# Designing a minibinder against a DNA endonuclease

The target is a DNA endonuclease: MKEHWRDIKDYEGLYQVSDLGRVKRCKGSYSRSERILKPQFNNHGYLRVHLYKNNKPTHIRVHRLVAEAFIPNLENKPEVNHLDEDKTNNMVPNLEWCTRNENVNHGTRNKRISKKLKVISKGTKIKAIDIANGEWNEYCSIRECARQLELDSSNIRKCLNGERRHTGGYMFEYLE

The starting binder: NMITKDQFFELLDLAEEPENFPQVIDFLEKEAGVAPEYIEKLKGMTSSDDFMDFMESLAETGALQVEQ

Structure prediction before any mutation:
Amino acid sequence: MKEHWRDIKDYEGLYQVSDLGRVKRCKGSYSRSERILKPQFNNHGYLRVHLYKNNKPTHIRVHRLVAEAFIPNLENKPEVNHLDEDKTNNMVPNLEWCTRNENVNHGTRNKRISKKLKVISKGTKIKAIDIANGEWNEYCSIRECARQLELDSSNIRKCLNGERRHTGGYMFEYLE
Amino acid sequence: NMITKDQFFELLDLAEEPENFPQVIDFLEKEAGVAPEYIEKLKGMTSSDDFMDFMESLAETGALQVEQ
């Protein structure tokens, strides 16, 4: 995935932010090269950077810089939320604009468990290999694989875990 | 109090390592004539990125005067 860089508002020509959550100091008359900044944690576990303009630092949270640069905020929502609950994951797909109420509710145990299972399911891409001919298909999740092949998800998981060689005429492997 | 661009980049090279901050600060104060308020801010820094970015900002505004 190619990294895309955009100017930070009010720091055009000085700093840019990427859709992967990196911040850089741009090359200028008084620098030999651009520099990727090393962000620091604040007291609440958010990553922040110091941006210098007119000899003054501004302390800005990286996830806000990313969201402001890449994610439209048509409803003018005040906060930015990490969908996977990892405050260090500032990639655009993991960020959303939200209200304070949505942010609090997103952090509820039941909602976090449900979203975590969806993320695991999305990240658990597998292939089902027909044992008779070696042909295979990819599936975006174990559940979807089970639904399309009309197999039991627990038996597919047993195959992936090594507890079982095959089920329903298929072998299974994780994809990266 | 004006320094050459070569001197400025040499100071930036030194500032890549925080152990060299005192040497850089001393030069900026005594040889380059950087105002005391900026010297005090530099003394409080522990990050090479912050230190170098601030030096570049000082040069951009003319608070640190650098020949072309």

All structures and binding changes here are computational predictions, unconfirmed by measurement.

## 1. Asp49 to Glu, Glu56 to Leu

Problem: Does this variant bind worse than the incumbent, the best design so far?

Solution: Yes, far worse by prediction, with no reliable placement. In binder helix 4, Asp49 hydrogen-bonds to the backbone of target Lys38, and Glu56 forms salt bridges with target Arg25 and Arg35. Leucine cannot pair with those arginines, though either substitution could be responsible.

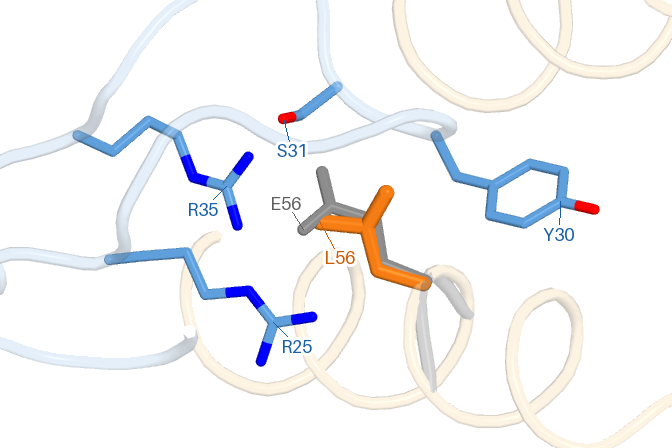
Glu56 to Leu, overlaid on the incumbent's pose (old side chain gray, new orange), with target Arg25, Tyr30 and Arg35 in blue. The close-ups each come from a single predicted structure, whose polar contacts are dashed; only those that persist from model to model count as bonds in the text.

## 2. Glu60 to Lys, Ala63 to Asp

Problem: What do these substitutions do to affinity?

Solution: They sharply lower predicted affinity, leaving the pose uncertain. Binder Glu60 pairs with target Arg25, which lysine would probably repel. Aspartate also adds charge where loop residue Ala63 grazes target Asn55.

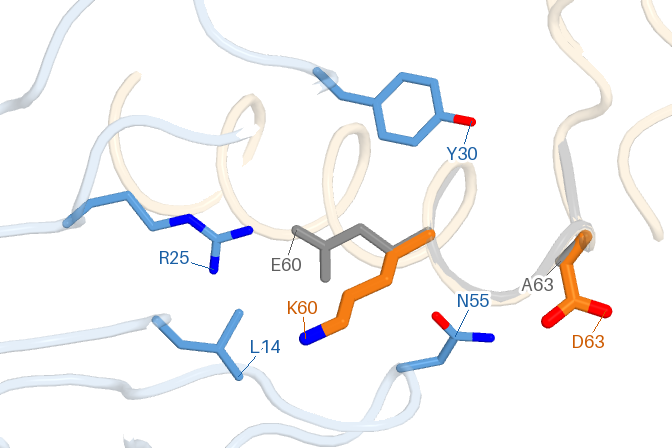
Glu60 to Lys and Ala63 to Asp, overlaid near target Arg25, Tyr30 and Asn55.

## 3. Phe54 to Leu, Ser57 to Lys

Problem: Should this variant be a priority to make?

Solution: No, predicted binding falls steeply and no dependable pose emerges. Binder Phe54 rests against target Tyr52 and Asn55, while Ser57 hydrogen-bonds to that asparagine. Losing the ring or crowding the serine's place could each disrupt this patch.

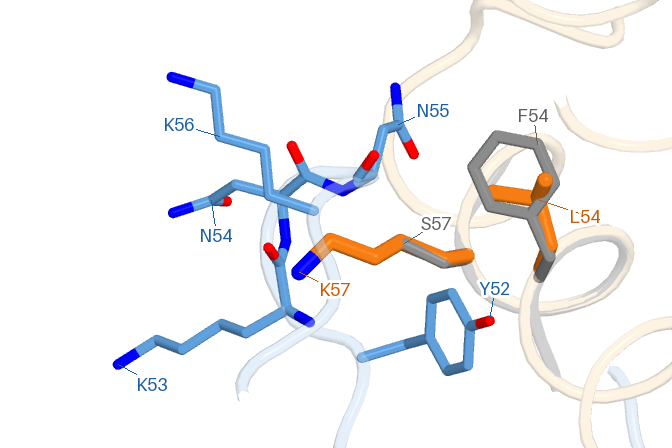
Phe54 to Leu and Ser57 to Lys, overlaid near target Tyr52, Asn54 and Asn55.

## 4. Gln23 to Glu

Problem: Is this substitution harmful or helpful?

Solution: Very harmful, the model suggests, and the binder's placement becomes unclear. Gln23, in binder helix 2, has no consistent contact with the target, so the contacts do not explain this result.

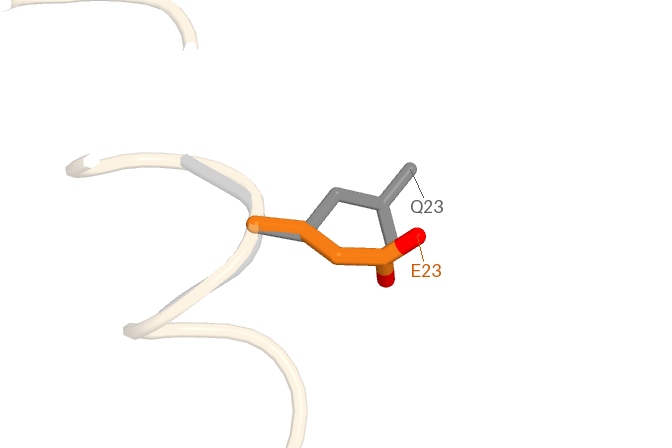
Gln23 to Glu, overlaid, with no target residue near enough to draw.

## 5. Phe9 to Arg, Asp13 to Val

Problem: Would this variant be a stronger or weaker candidate?

Solution: Much weaker by prediction, without a trustworthy pose. In binder helix 1, Phe9 lies along target Tyr30, Ser31 and Arg32, and Asp13 pairs with Arg32. Together the substitutions remove a ring and an acid while adding positive charge beside that arginine, plausibly a poor match.

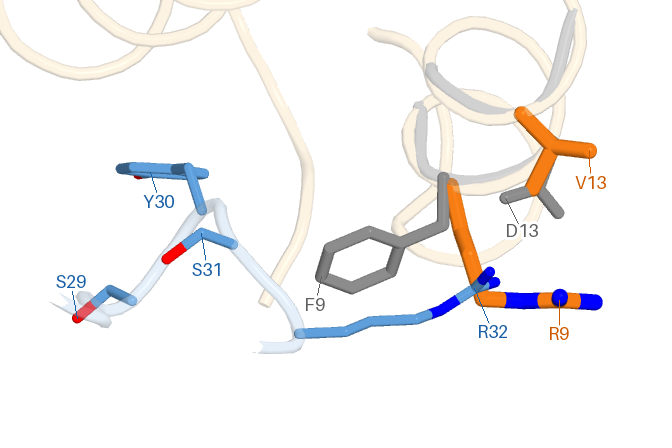
Phe9 to Arg and Asp13 to Val, overlaid near target Tyr30, Ser31 and Arg32.

## 6. Glu56 to Gln, Val66 to Leu

Problem: Is this variant a poorer binder than the incumbent?

Solution: Yes, it is predicted to be far poorer, with no settled pose. Glutamine keeps binder Glu56's shape but lacks the charge that attracts target Arg25 and Arg35. Both neutral replacements at 56 fare badly, but neither comes alone: here leucine also enlarges Val66, which touches target Tyr30.

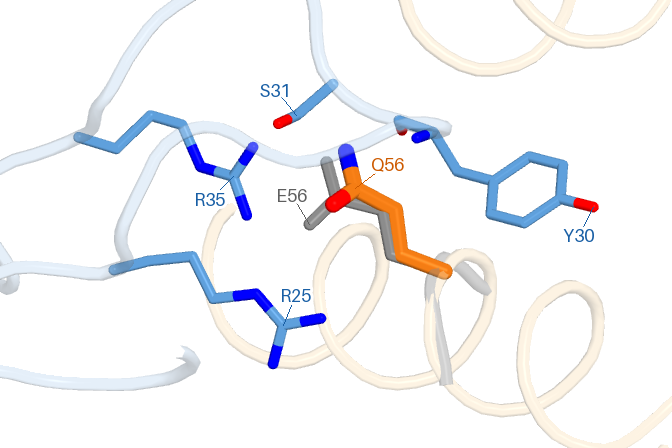
Glu56 to Gln, overlaid near target Arg25, Tyr30 and Arg35.

## 7. Phe54 to Val

Problem: How does affinity respond to this substitution?

Solution: Computed affinity drops steeply, and the pose is unresolved. This isolates binder position 54. Short, branched valine probably cannot cover target Tyr52 and Asn55 as phenylalanine does, consistent with the earlier leucine variant.

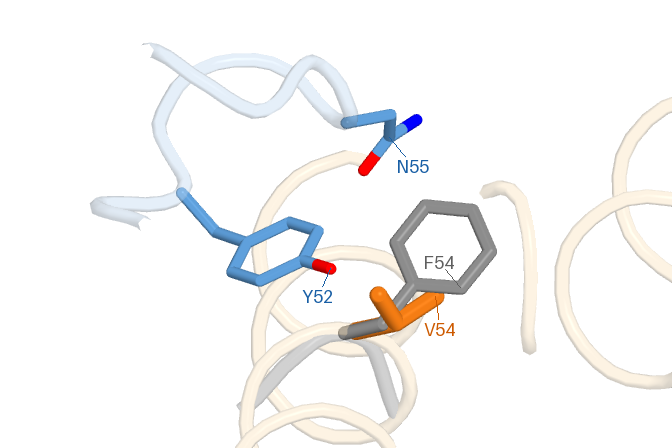
Phe54 to Val, overlaid near target Tyr52 and Asn55.

## 8. Asp6 to Glu, Glu60 to Met

Problem: Does this variant deserve priority?

Solution: Yes, predicted binding rises greatly, and it becomes the incumbent, carrying both substitutions forward. Binder Met60 gives up the salt bridge to target Arg25, keeps contact with Tyr30 and reaches Leu14. Binder Ser57 gains a hydrogen bond to the backbone of target Asn54.

A flexible, nonpolar side chain plausibly suits the leucine and tyrosine better than either charge tried at 60. Position 6 makes no lasting target contact before or after, but its contribution is not separated out.

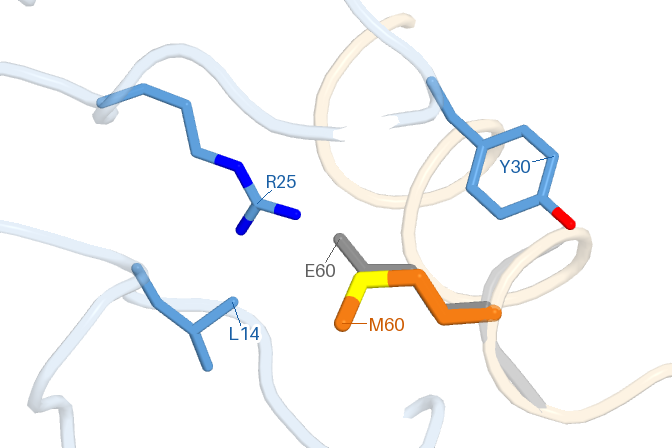
Glu60 to Met, with target Leu14, Arg25 and Tyr30.

## 9. Asp53 to Pro

Problem: Does this substitution hurt or help?

Solution: It hurts badly in the prediction, and no convincing pose remains. Binder Asp53 hydrogen-bonds to target Tyr15, pairs with Arg35 and touches Arg25 and Tyr52. Proline cannot supply those polar interactions and may also distort helix 4.

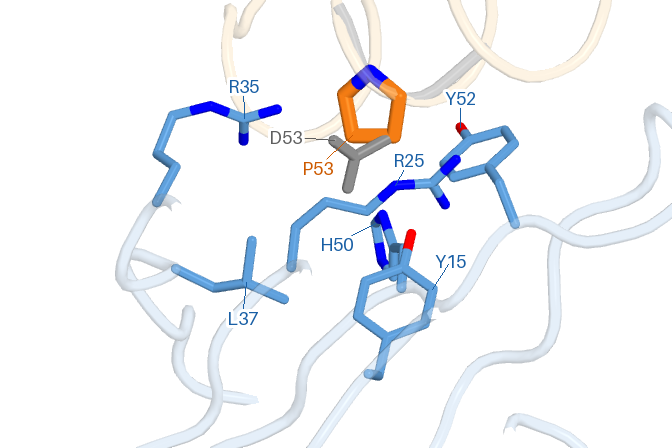
Asp53 to Pro, overlaid near target Tyr15, Arg25, Arg35 and Tyr52.

## 10. Asp13 to Glu, Asp50 to Glu

Problem: Is this a stronger candidate or a weaker one?

Solution: Weaker, according to the model. Binder Glu50 retains the hydrogen bond to target His50 and the contact with Tyr52, but Glu13 loses the salt bridge to target Arg32. Side-chain length may matter even when charge is preserved, though the two effects are not separated.

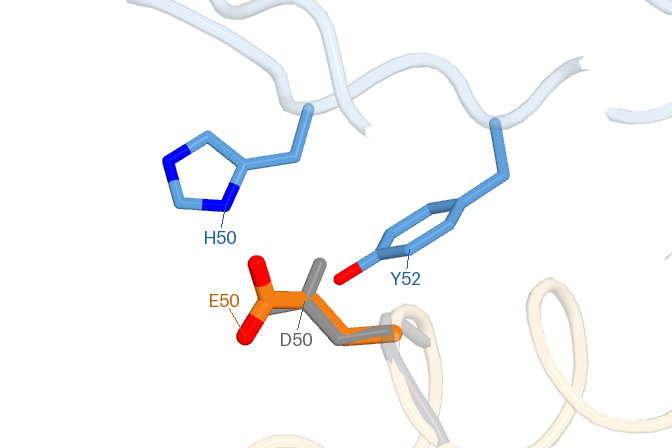
Asp50 to Glu, with target His50 and Tyr52.

## 11. Ser57 to Asp, Thr61 to Tyr

Problem: Does this variant bind less well than the incumbent?

Solution: Yes, far less well by prediction, and its placement is unreliable. Binder Ser57 and Thr61 sit against the target's Asn54–Asn55 loop, both hydrogen-bonding to Asn55. Small hydroxyl side chains may fit here where charged or bulky ones cannot, as the Lys57 variant also suggests.

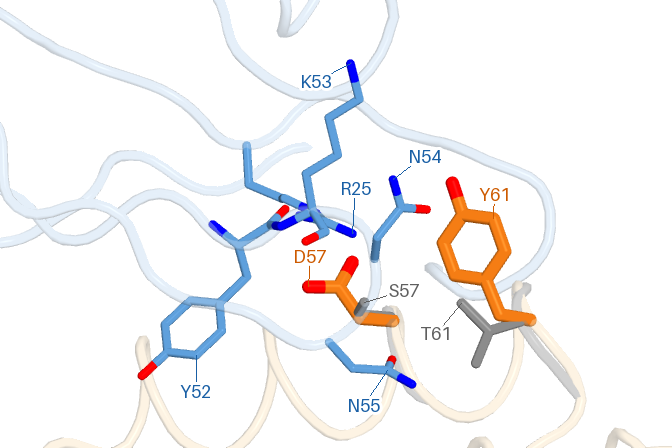
Ser57 to Asp and Thr61 to Tyr, overlaid near target Asn54 and Asn55.

## 12. Lys41 to Leu, Asp50 to Thr

Problem: What happens to affinity with these substitutions?

Solution: Modelled affinity falls a long way. Binder Thr50 still touches target Tyr52 but loses His50, perhaps because an acid is the better partner for histidine. In helix 3, Leu41 also loses lysine's faint contact with target Asn55, so the cause is uncertain.

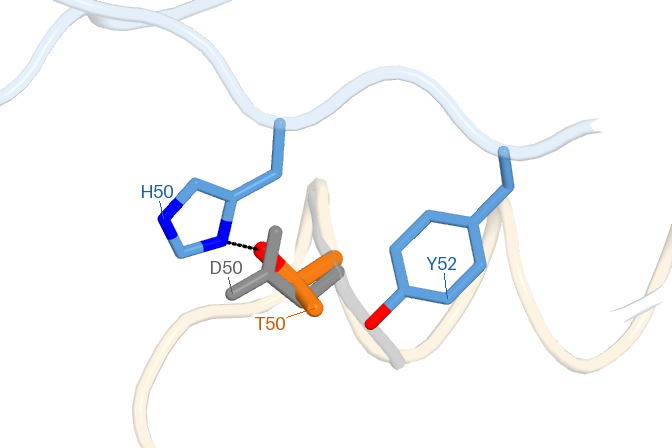
Asp50 to Thr, with target His50 and Tyr52.

## 13. Phe8 to Leu, Phe9 to Tyr

Problem: Is this variant worth prioritizing?

Solution: No, expected binding is far lower, and the pose is doubtful. Both binder phenylalanines lean on target Tyr30, and Phe9 also meets Arg32. Removing one ring or adding a hydroxyl to the other may spoil the fit.

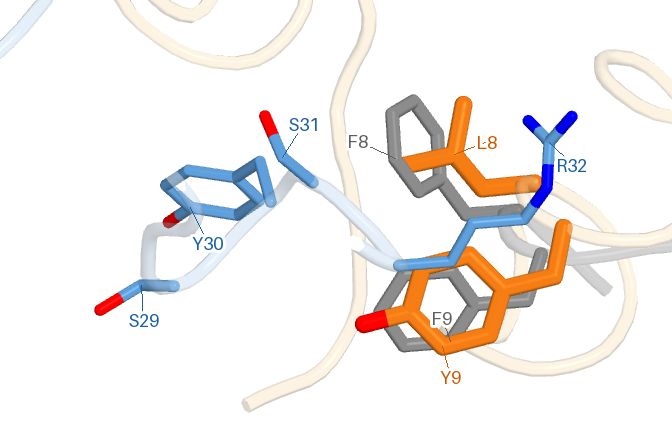
Phe8 to Leu and Phe9 to Tyr, with target Tyr30 and Arg32.

## 14. Lys41 to Met

Problem: Is this change helpful or harmful?

Solution: Helpful, the prediction says, and Met41 joins the incumbent. Binder Lys41 only brushes target Asn55, while methionine brushes both Asn55 and Pro57. Binder Asp50 also gains a hydrogen bond to target Tyr52.

An uncharged, unbranched chain may settle better at this edge, though such light contacts explain little. The earlier Leu41 variant also altered Asp50, so it does not rule out leucine.

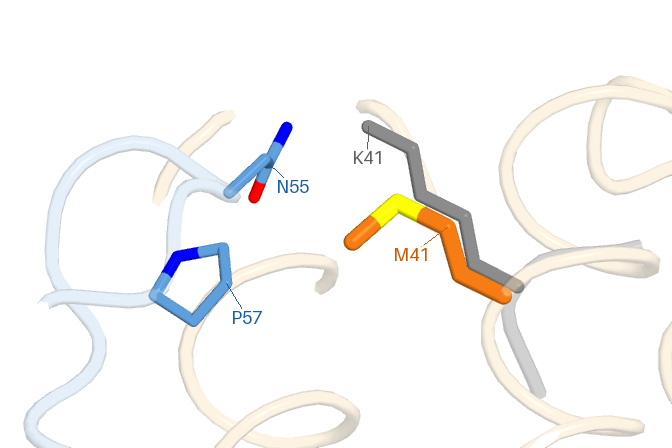
Lys41 to Met, with target Asn55 and Pro57.

## 15. Lys5 to Val, Ala63 to Thr

Problem: Do these substitutions strengthen or weaken the candidate?

Solution: They weaken predicted binding greatly. Binder Lys5 hydrogen-bonds to the backbone of target Ser29 and touches Tyr30, while valine, probably too short, does neither. Binder Thr63 gains a hydrogen bond to target Asn55, but Phe9 loses target Ser31 and Asp50 loses its bond to target Tyr52. The losses seem to outweigh the gain.

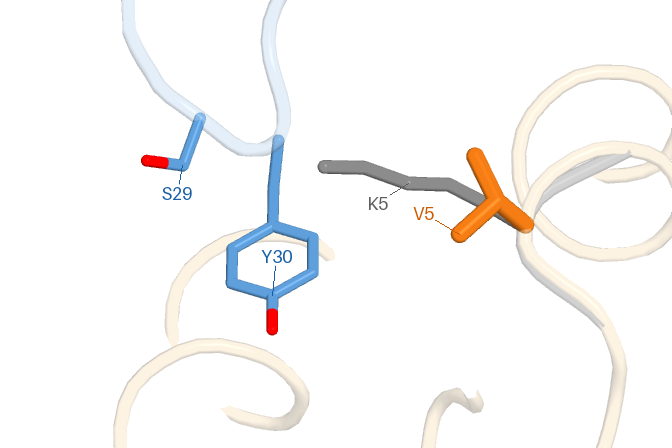
Lys5 to Val, with target Ser29 and Tyr30.

## 16. Asp49 to Pro

Problem: Is this variant worse at binding than the incumbent?

Solution: Yes, much worse by computation. Binder Asp49 pairs with target Arg35, touches Leu37 and hydrogen-bonds to Lys38's backbone, whereas proline merely rests against Arg35. Elsewhere, binder Phe9 and Asp53 lose their packing against target Ser31 and Tyr15 respectively, and Asp50 loses its bond to target Tyr52. Asp49 may help position the wider interface, and the earlier Glu49 variant leaves open whether a longer acid could serve.

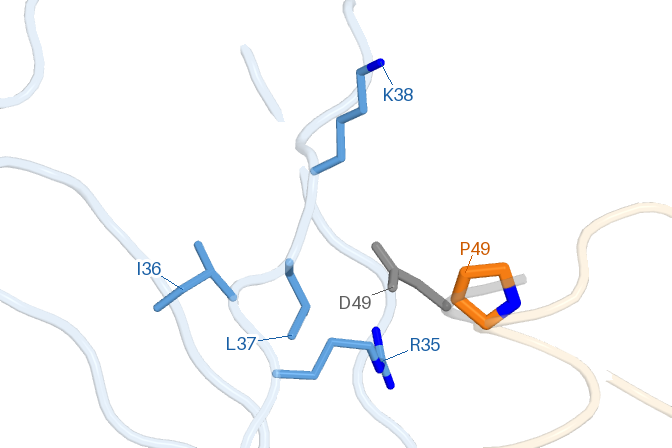
Asp49 to Pro, with target Arg35, Leu37 and Lys38.

## What this target wants

The best design carries Asp6 to Glu, Lys41 to Met and Glu60 to Met. It is predicted to bind far better than the start, with a confidently modelled interface.

Its sequence is: NMITKEQFFELLDLAEEPENFPQVIDFLEKEAGVAPEYIEMLKGMTSSDDFMDFMESLAMTGALQVEQ

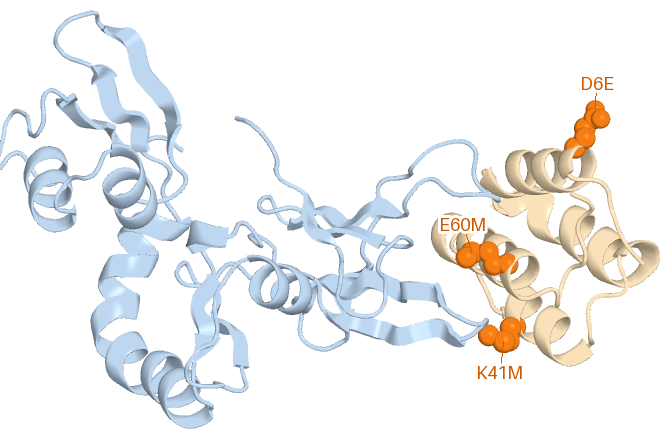
The final complex, target pale blue and binder pale orange, with side chains changed from the start as orange spheres.

The predictions favor a binder whose helix 4 carries most of the interface. Acidic Asp49, Asp53 and Glu56 meet the target's Arg25 and Arg35 patch, while Asp50 bonds to target His50 and Tyr52. Binder Phe54 supplies a ring against target Tyr52, and small, polar Ser57 and Thr61 engage the target's Asn54–Asn55 loop.

Around target Tyr30, they favor the binder's aromatic Phe8 and Phe9, a long Lys5 reaching target Ser29, and nonpolar Met60 extending to target Leu14. Methionine is also favored at binder position 41, near target Pro57.

They disfavor proline at binder positions 49 and 53, valine at 54, and glutamate at 23 despite its lack of target contact. Neutralizing the interface acids at 50 and 56 or enlarging 57 and 61 also looks risky, though that evidence comes from paired substitutions.